# Editing a nanobody against a Candidatus Egerieicola sporulation protein

The surface this nanobody covers is made mostly of β-strands, with hydrophobic side chains among them and acidic loops nearby. It belongs to a sporulation protein from Candidatus Egerieicola, and the sequence may represent just one domain.

Target: MTEPKTMMPHQLILEEKSRLSLTGVTGILSFDEACAVVETTLGQLTVEGQHLHIQKSDVETGDLVMDGQVNALSYKPLKKGGDGLLTRLLK

Starting nanobody: QVQLQESGGGLVQAGDSLRLSCAASGRTSRLKMMGWFRQAPGKEREFVAASGRETYYADSVKGRFTISRNNAKNTVYLQMNSLKPEDTAVYYCVADRRYLGIVVTKAELWAYWGQGTQVTVSS

Predicted starting complex, target first:
Amino acid sequence: MTEPKTMMPHQLILEEKSRLSLTGVTGILSFDEACAVVETTLGQLTVEGQHLHIQKSDVETGDLVMDGQVNALSYKPLKKGGDGLLTRLLK
Amino acid sequence: QVQLQESGGGLVQAGDSLRLSCAASGRTSRLKMMGWFRQAPGKEREFVAASGRETYYADSVKGRFTISRNNAKNTVYLQMNSLKPEDTAVYYCVADRRYLGIVVTKAELWAYWGQGTQVTVSS
């Protein structure tokens, strides 16, 4: 059986600031009630909020759904080609 | 999907060493994380060790247990040295297709689980 859907597009849908649905999730780096750090195919997403809880985690599709009060969402690149060597050395 | 098969459990005496193996089969190309949990009678599952981008160990096993992987065989190993009676448990192999950072300790986030192998350490 071949590996399906290995390049799932990343989407983010926030409903009522309280339900966050993600696709294209490639890693869950940290998660607690106040802050989640998630790796996606398009970058690292930080979710800040209150009472954050995972409702669904599907490793095959890369779906992740969380509930709670979402206060902020921010992305940063996973890696940048132009300054990658220096950035990697500092980390 | 993915099946995990543990081996290497058994009965040993305190101070002995034991090596657990876990072979993954099925759709294994993209297993980013492999690791081990354990469960003693009457207790909750406890994180032991994980291998991915980084290597993680529970404090109770640091310095005594070593996790390693053979990616060509899709196999993870747990070398357990200086075993103590409190290491007695069923040991479960775990795996995931996502990177798991410090959340490796959260049993509910691991997608794939083996059936477990019993390790018993007598005094």

Nothing here is measured: all structures and effects on binding are computed. Numbering runs sequentially along each chain and follows no antibody scheme.

At the start, the binder's CDR3 loop makes backbone hydrogen bonds with target Thr26, Ile28 and Leu29, while CDR1 and CDR2 reach toward glutamates. Every edit is in the binder, and each variant is built on the incumbent, the best design so far.

## p.Arg27Trp

Arg27, in CDR1, rests on target Pro4 and forms a salt bridge with Glu60. Would a tryptophan variant beat the incumbent at binding?

Prediction: Probably not; they would be even. Trp27 lies along target residues Met1 to Pro4 and hydrogen-bonds to the Thr2 backbone, perhaps offsetting the lost bridge. The starting design stays.

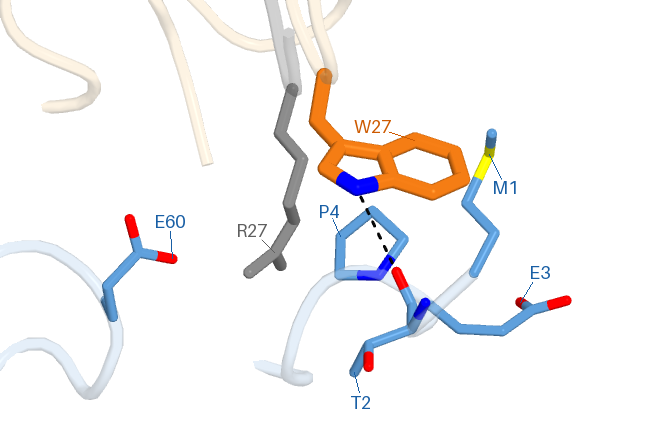
The p.Arg27Trp edit near target Met1 to Pro4 and Glu60, with the old side chain gray, the new one orange and target residues blue. These views use one predicted model apiece and draw its polar contacts as dashes; the discussion ignores those that don't recur across predictions.

## p.Arg53Gly, p.Val103Ala and p.Tyr112Phe

Arg53, in CDR2, pairs with target Glu39. In CDR3, Val103 touches target Ile28, Ser30 and Phe31, while Tyr112 meets Val59 and hydrogen-bonds to Glu60. Which way, if any, would these edits move binding?

Prediction: Sharply downward. No reliable bound arrangement emerges. A charge, some hydrophobic bulk and a hydroxyl disappear together, and any could matter.

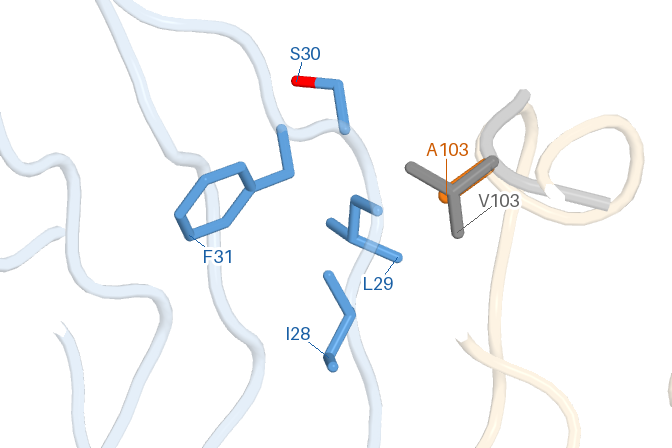
The p.Val103Ala edit beside target Ile28 to Phe31.

## p.Arg53Ile, p.Asp96Ser and p.Tyr99Trp

Arg53 bridges to target Glu39. In CDR3, Asp96 grazes target Val59, and Tyr99 bonds backbone to backbone with Thr26 and Ile28. Will this variant engage the target more strongly?

Prediction: No, far less strongly. Its placement is uncertain. Isoleucine cannot form the salt bridge, a plausible cost, though the other edits may contribute.

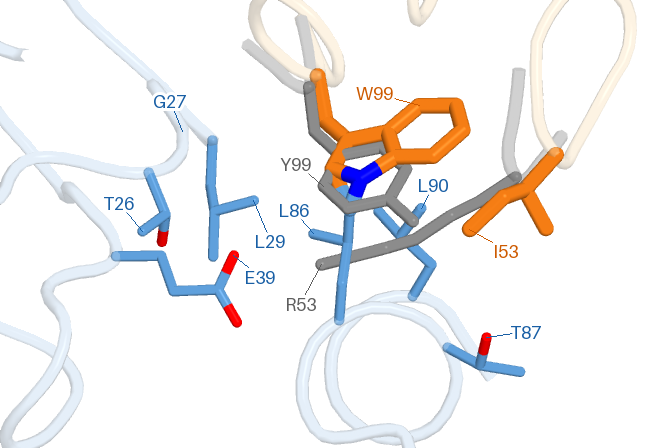
The p.Tyr99Trp and p.Arg53Ile edits with target Thr26, Gly27, Leu29 and Glu39.

## p.Arg30Pro and p.Arg98Trp

CDR1's Arg30 touches target Glu3. CDR3's Arg98 lies against target Thr26 and Val59 and hydrogen-bonds to Ser57. If built, would this variant outdo the incumbent?

Prediction: Most likely, yes. Pro30 makes no lasting contact, but Trp98 spreads across target Val25 to Ile28, Ser57 to Val59, Gly62 and Asp63, and hydrogen-bonds to the Val25 backbone. A broad ring with an NH donor seems suited to this site, although neither edit is tested alone. Both carry forward.

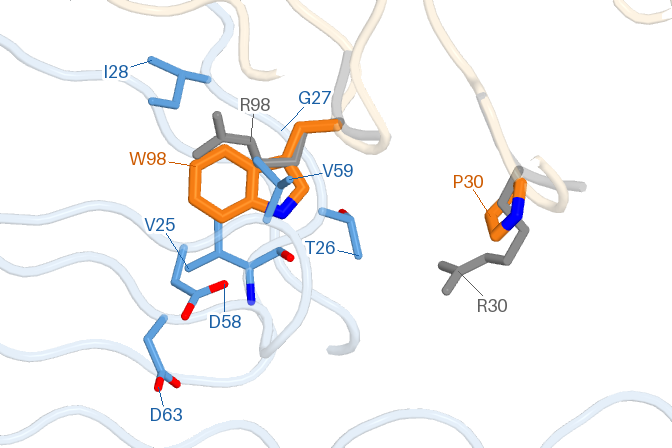
The p.Arg98Trp and p.Arg30Pro edits with target Val25 to Ile28, Asp58, Val59 and Asp63.

## p.Leu109Phe

Leu109, in CDR3, leans on target Ile54. In what direction, if any, would phenylalanine shift binding?

Prediction: Upward. Phe109 keeps Ile54 and also reaches target Ile28 and Phe31. The larger ring probably covers this hydrophobic patch more fully, and it joins the incumbent.

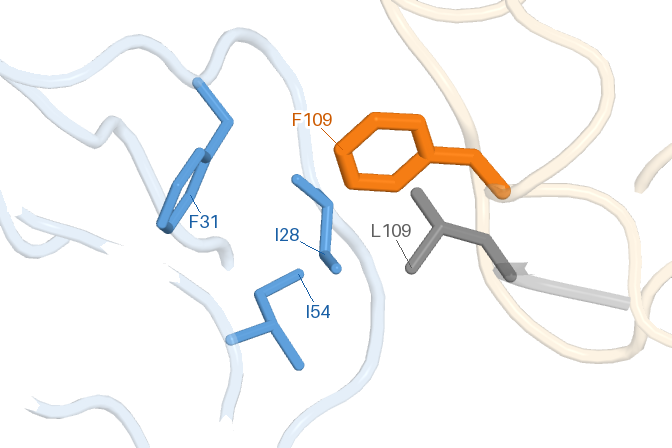
The p.Leu109Phe edit among target Ile28, Phe31 and Ile54.

## p.Arg97Gln and p.Ile102Met

In CDR3, Arg97 touches target Val59 and forms a salt bridge with Glu60. Ile102 rests on target Ser30 and shares a backbone hydrogen bond with Leu29. Will these edits strengthen the hold?

Prediction: No, they weaken it. Gln97 retains only Val59, and Met102 keeps the backbone bond but leaves Ser30. Either loss could explain the decline.

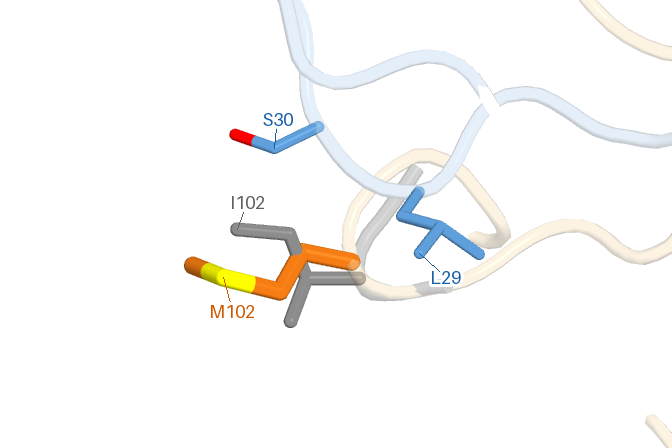
The p.Ile102Met edit beside target Leu29 and Ser30.

## p.Arg53Val and p.Trp98Met

Arg53 pairs with target Glu39, and Trp98 spans the site between target Val25 and Val59, now including Leu64. Would this variant bind better than the incumbent?

Prediction: Probably not; it would fall far short. Val53 has no stable contact. Met98 covers less of the site and loses the Val25 hydrogen bond, so two anchors appear to suffer together.

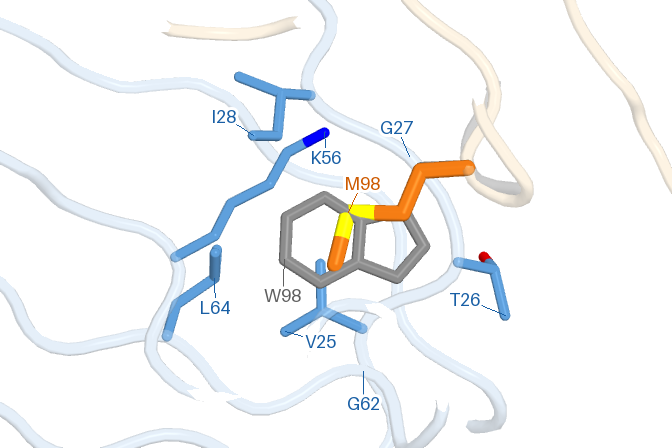
The p.Trp98Met edit with target Val25 to Ile28, Gly62 and Leu64.

## p.Arg97Tyr and p.Phe109Val

Arg97 contacts target Val59 and Glu60, while Phe109 covers target Ile28, Phe31 and Ile54. Where would these edits take binding?

Prediction: Steeply downward. The binder shifts position. Tyr97 keeps both neighbors without the salt bridge, and Val109 only brushes Ile54. Valine is probably too short for the patch, though its share of the loss is unknown.

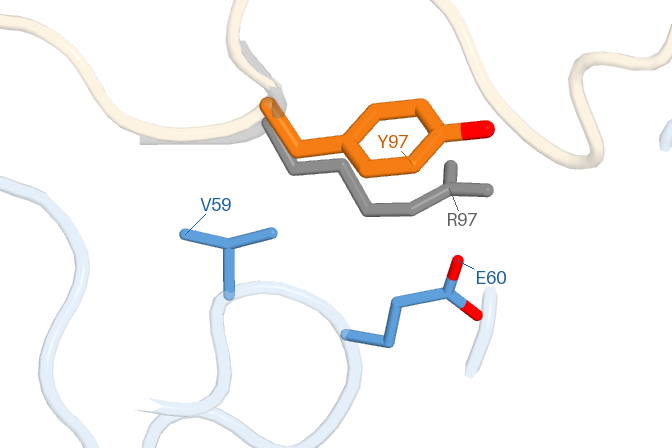
The p.Arg97Tyr edit beside target Val59 and Glu60.

## p.Leu100Val

Leu100, in CDR3, makes only glancing contact with target Ile28. Will valine let the binder engage more strongly?

Prediction: No, much less strongly. The variant has no dependable docking position. So slight a contact cannot explain this; branching next to the backbone may disturb the loop's shape.

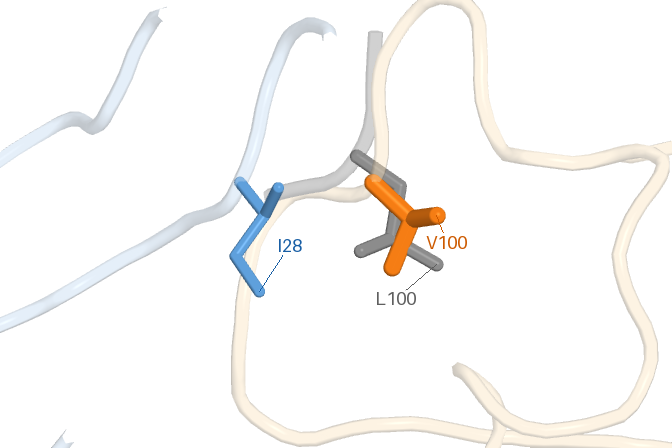
The p.Leu100Val edit near target Ile28.

## p.Trp98His and p.Ile102Leu

Trp98 makes its broad contact and its bond to target Val25, while Ile102 meets target Leu29 and Ser30. Would this pair of edits beat the incumbent?

Prediction: Probably not; it would trail badly. His98 touches only target Val25 to Gly27 and Val59, without the hydrogen bond. Leu102 keeps its backbone bond but loses Ser30. The smaller ring likely underfills the site, though both edits may count.

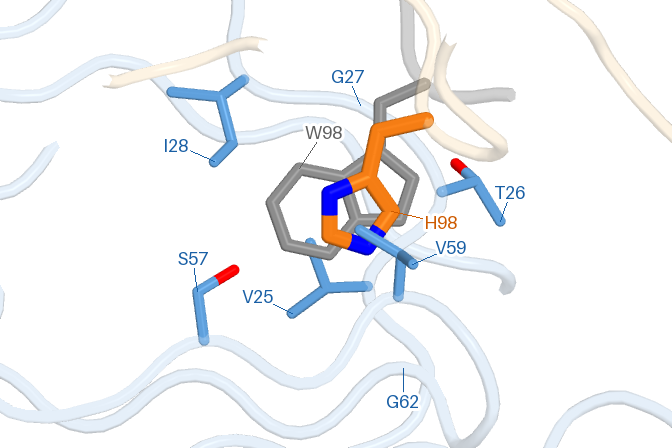
The p.Trp98His edit with target Val25 to Ile28, Ser57, Val59 and Gly62.

## p.Glu54Gly, p.Phe109Tyr and p.Tyr112Gln

CDR2's Glu54 has no regular target contact. Phe109 sits on the target's hydrophobic patch, and Tyr112 engages target Val59 and Glu60. Which way would binding move?

Prediction: Far downward. No convincing complex forms. A hydroxyl may be unwelcome on the patch, and glutamine lacks Tyr112's ring, but the causes cannot be separated.

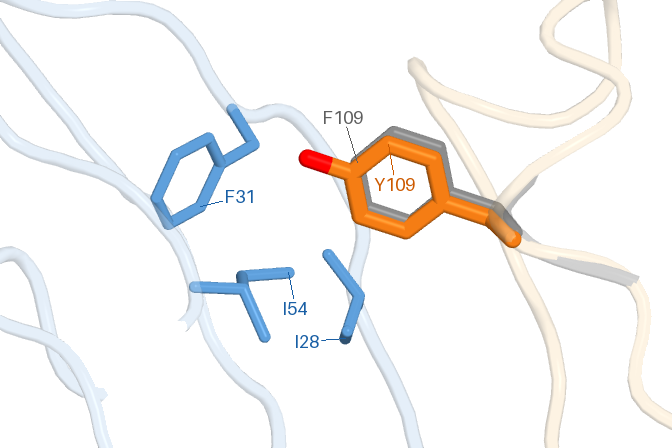
The p.Phe109Tyr edit, overlaid on the incumbent's pose, with target Ile28, Phe31 and Ile54.

## p.Trp98Tyr, p.Phe109Leu and p.Tyr112Lys

These aromatics contact the target around Val25, Ile54 and Glu60, respectively. Will their replacements grip more strongly?

Prediction: No, far less strongly. The binder cannot be placed with confidence. Leucine at 109 reverses an earlier gain, and changing two more rings probably adds to the cost.

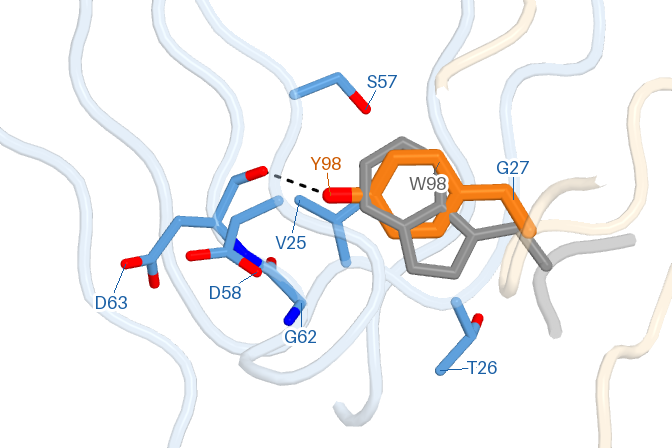
The p.Trp98Tyr edit with target Val25 to Gly27, Ser57, Asp58, Gly62 and Asp63.

## p.Gly52Glu, p.Leu100Val and p.Val103Phe

CDR2's Gly52 makes no lasting target contact, Leu100 skims target Ile28, and Val103 lies on Ile28, Ser30 and Phe31. Would this variant overtake the incumbent?

Prediction: Probably not; it would be far behind. Its bound position is unresolved. Valine at 100 does comparable damage alone, so little can be learned about the other edits.

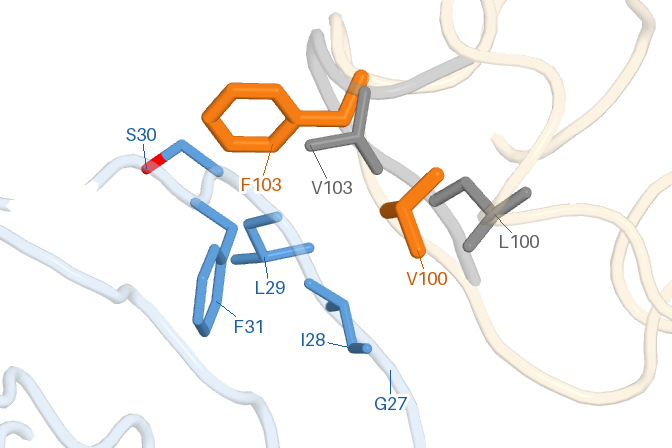
The p.Val103Phe and p.Leu100Val edits, overlaid on the incumbent's pose, with target Gly27 to Phe31.

## p.Arg27Trp, p.Pro30Arg and p.Arg97Leu

In the incumbent, neither Arg27 nor Pro30 holds a steady contact, while Arg97 touches target Val59 and bridges to Glu60. In what direction, if any, would binding go?

Prediction: Upward. The binder repositions around target Glu60. Trp27 and Tyr112 now press against it, the restored Arg30 hydrogen-bonds to its backbone, and Leu97 touches both it and Val59. Together these contacts seem to outweigh the lost salt bridge. All three edits carry forward, with the credit undivided.

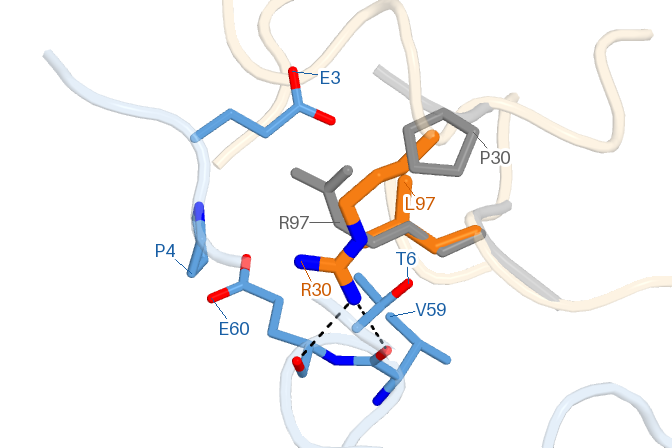
The p.Arg97Leu and p.Pro30Arg edits with target Glu3, Pro4, Val59 and Glu60.

## p.Leu100Thr

Leu100 still only grazes target Ile28. Will threonine give stronger engagement?

Prediction: No, much weaker. Thr100 lightly touches target Ile28 and Leu29, which does not explain the drop. Like valine, it branches next to the backbone, again suggesting an effect on loop shape.

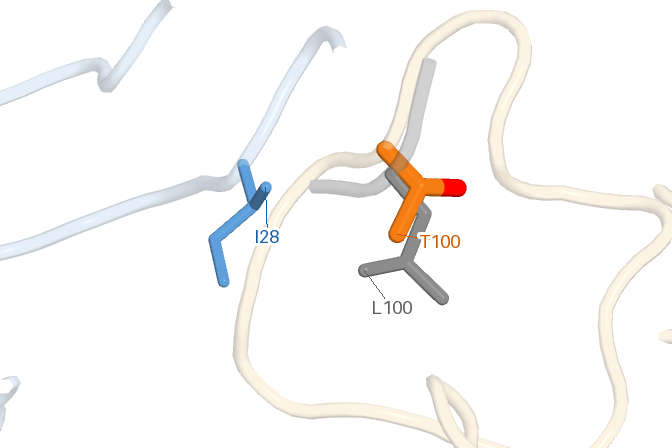
The p.Leu100Thr edit near target Ile28.

## p.Lys32Asn, p.Asp96Thr and p.Tyr99Phe

CDR1's Lys32 has no stable target contact, Asp96 brushes target Val59, and Tyr99 makes backbone bonds with Thr26 and Ile28. Would this variant bind better than the incumbent?

Prediction: Probably not; they would be level. The edited positions behave as before. Elsewhere, binder Trp27 gains target Thr2 and binder Ser29 gains a backbone bond to Glu3, while Arg30 loses its Glu60 bond and Trp98 loses Asp58. These changes may cancel, and the incumbent stays.

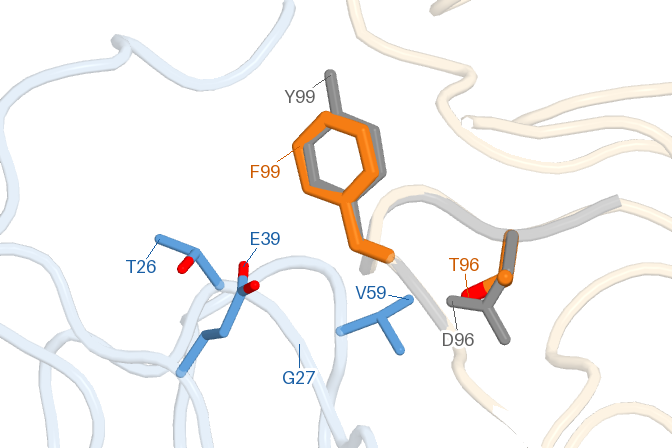
The p.Tyr99Phe and p.Asp96Thr edits with target Thr26, Gly27, Glu39 and Val59.

## p.Leu31Ile, p.Lys32Asn and p.Tyr99Phe

Leu31 and Lys32, both in CDR1, make no lasting target contact, while Tyr99 pairs with the target's backbone. Which way, if any, would binding shift?

Prediction: Neither way; it stays about put. Ile31 and Asn32 remain unengaged. Phe99 keeps the backbone bonds, which need no side-chain hydroxyl, and adds contact with target Leu29 without evident benefit. The edits are not kept.

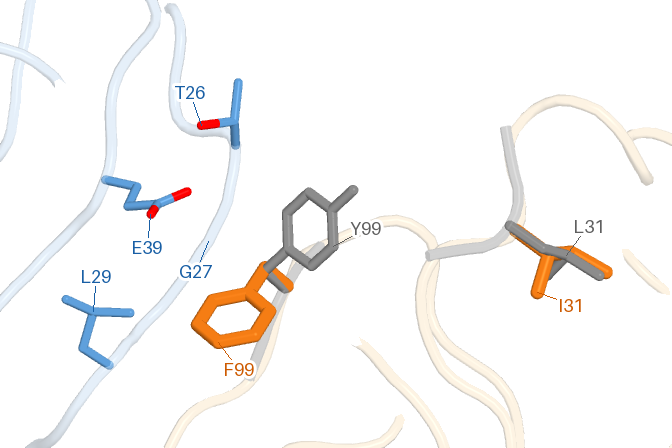
The p.Tyr99Phe and p.Leu31Ile edits with target Thr26, Gly27, Leu29 and Glu39.

## p.Asp96Thr and p.Tyr99Phe

Asp96 skims target Val59, and Tyr99 bonds to the Thr26 and Ile28 backbone. Will this pair let the binder engage more strongly?

Prediction: No, less strongly. Both positions keep their contacts, but Tyr112 no longer presses against target Glu60. The same pair breaks even alongside p.Lys32Asn, so Asn32 may compensate in a way its contacts do not reveal.

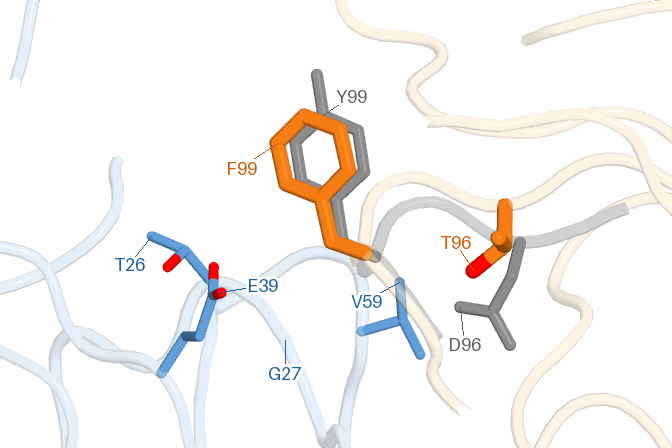
The p.Tyr99Phe and p.Asp96Thr edits near target Thr26, Gly27, Glu39 and Val59.

## The best design and what this target wants

The best design carries p.Arg27Trp, p.Arg97Leu, p.Arg98Trp and p.Leu109Phe, with position 30 back to arginine. It is predicted to bind far better than the start, through a confidently modelled interface.

Final nanobody: QVQLQESGGGLVQAGDSLRLSCAASGWTSRLKMMGWFRQAPGKEREFVAASGRETYYADSVKGRFTISRNNAKNTVYLQMNSLKPEDTAVYYCVADLWYLGIVVTKAEFWAYWGQGTQVTVSS

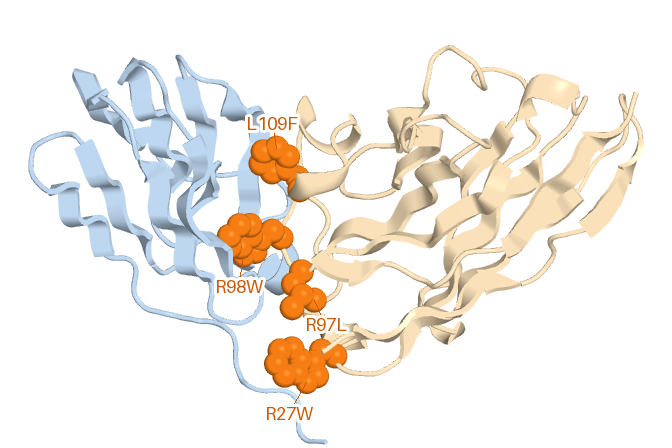
The whole final complex, target pale blue and binder pale orange, with side chains that differ from the start as orange spheres.

The predictions favor a CDR3 whose Tyr99, Gly101 and Ile102 pair backbone to backbone with target Thr26, Ile28 and Leu29, flanked by large aromatics. Binder position 98 does best with tryptophan, which spreads between target Val25 and Val59 and donates a hydrogen bond. Position 109 favors phenylalanine against target Ile28, Phe31 and Ile54, the one gain isolated by a single edit, with Val103 alongside.

Around target Val59 and Glu60, the preferred set is binder Trp27, Arg30, Leu97 and Tyr112, offering close packing and hydrogen bonds without a salt bridge. Arg53 looks worth keeping opposite target Glu39: every variant replacing it is predicted to be far worse, though each carries other edits.

The predictions argue against valine or threonine at 100, where leucine matters despite its slight contact. With less certainty, since these edits come in combinations, they also discourage smaller side chains at 98 and replacing Ile102 or Tyr112.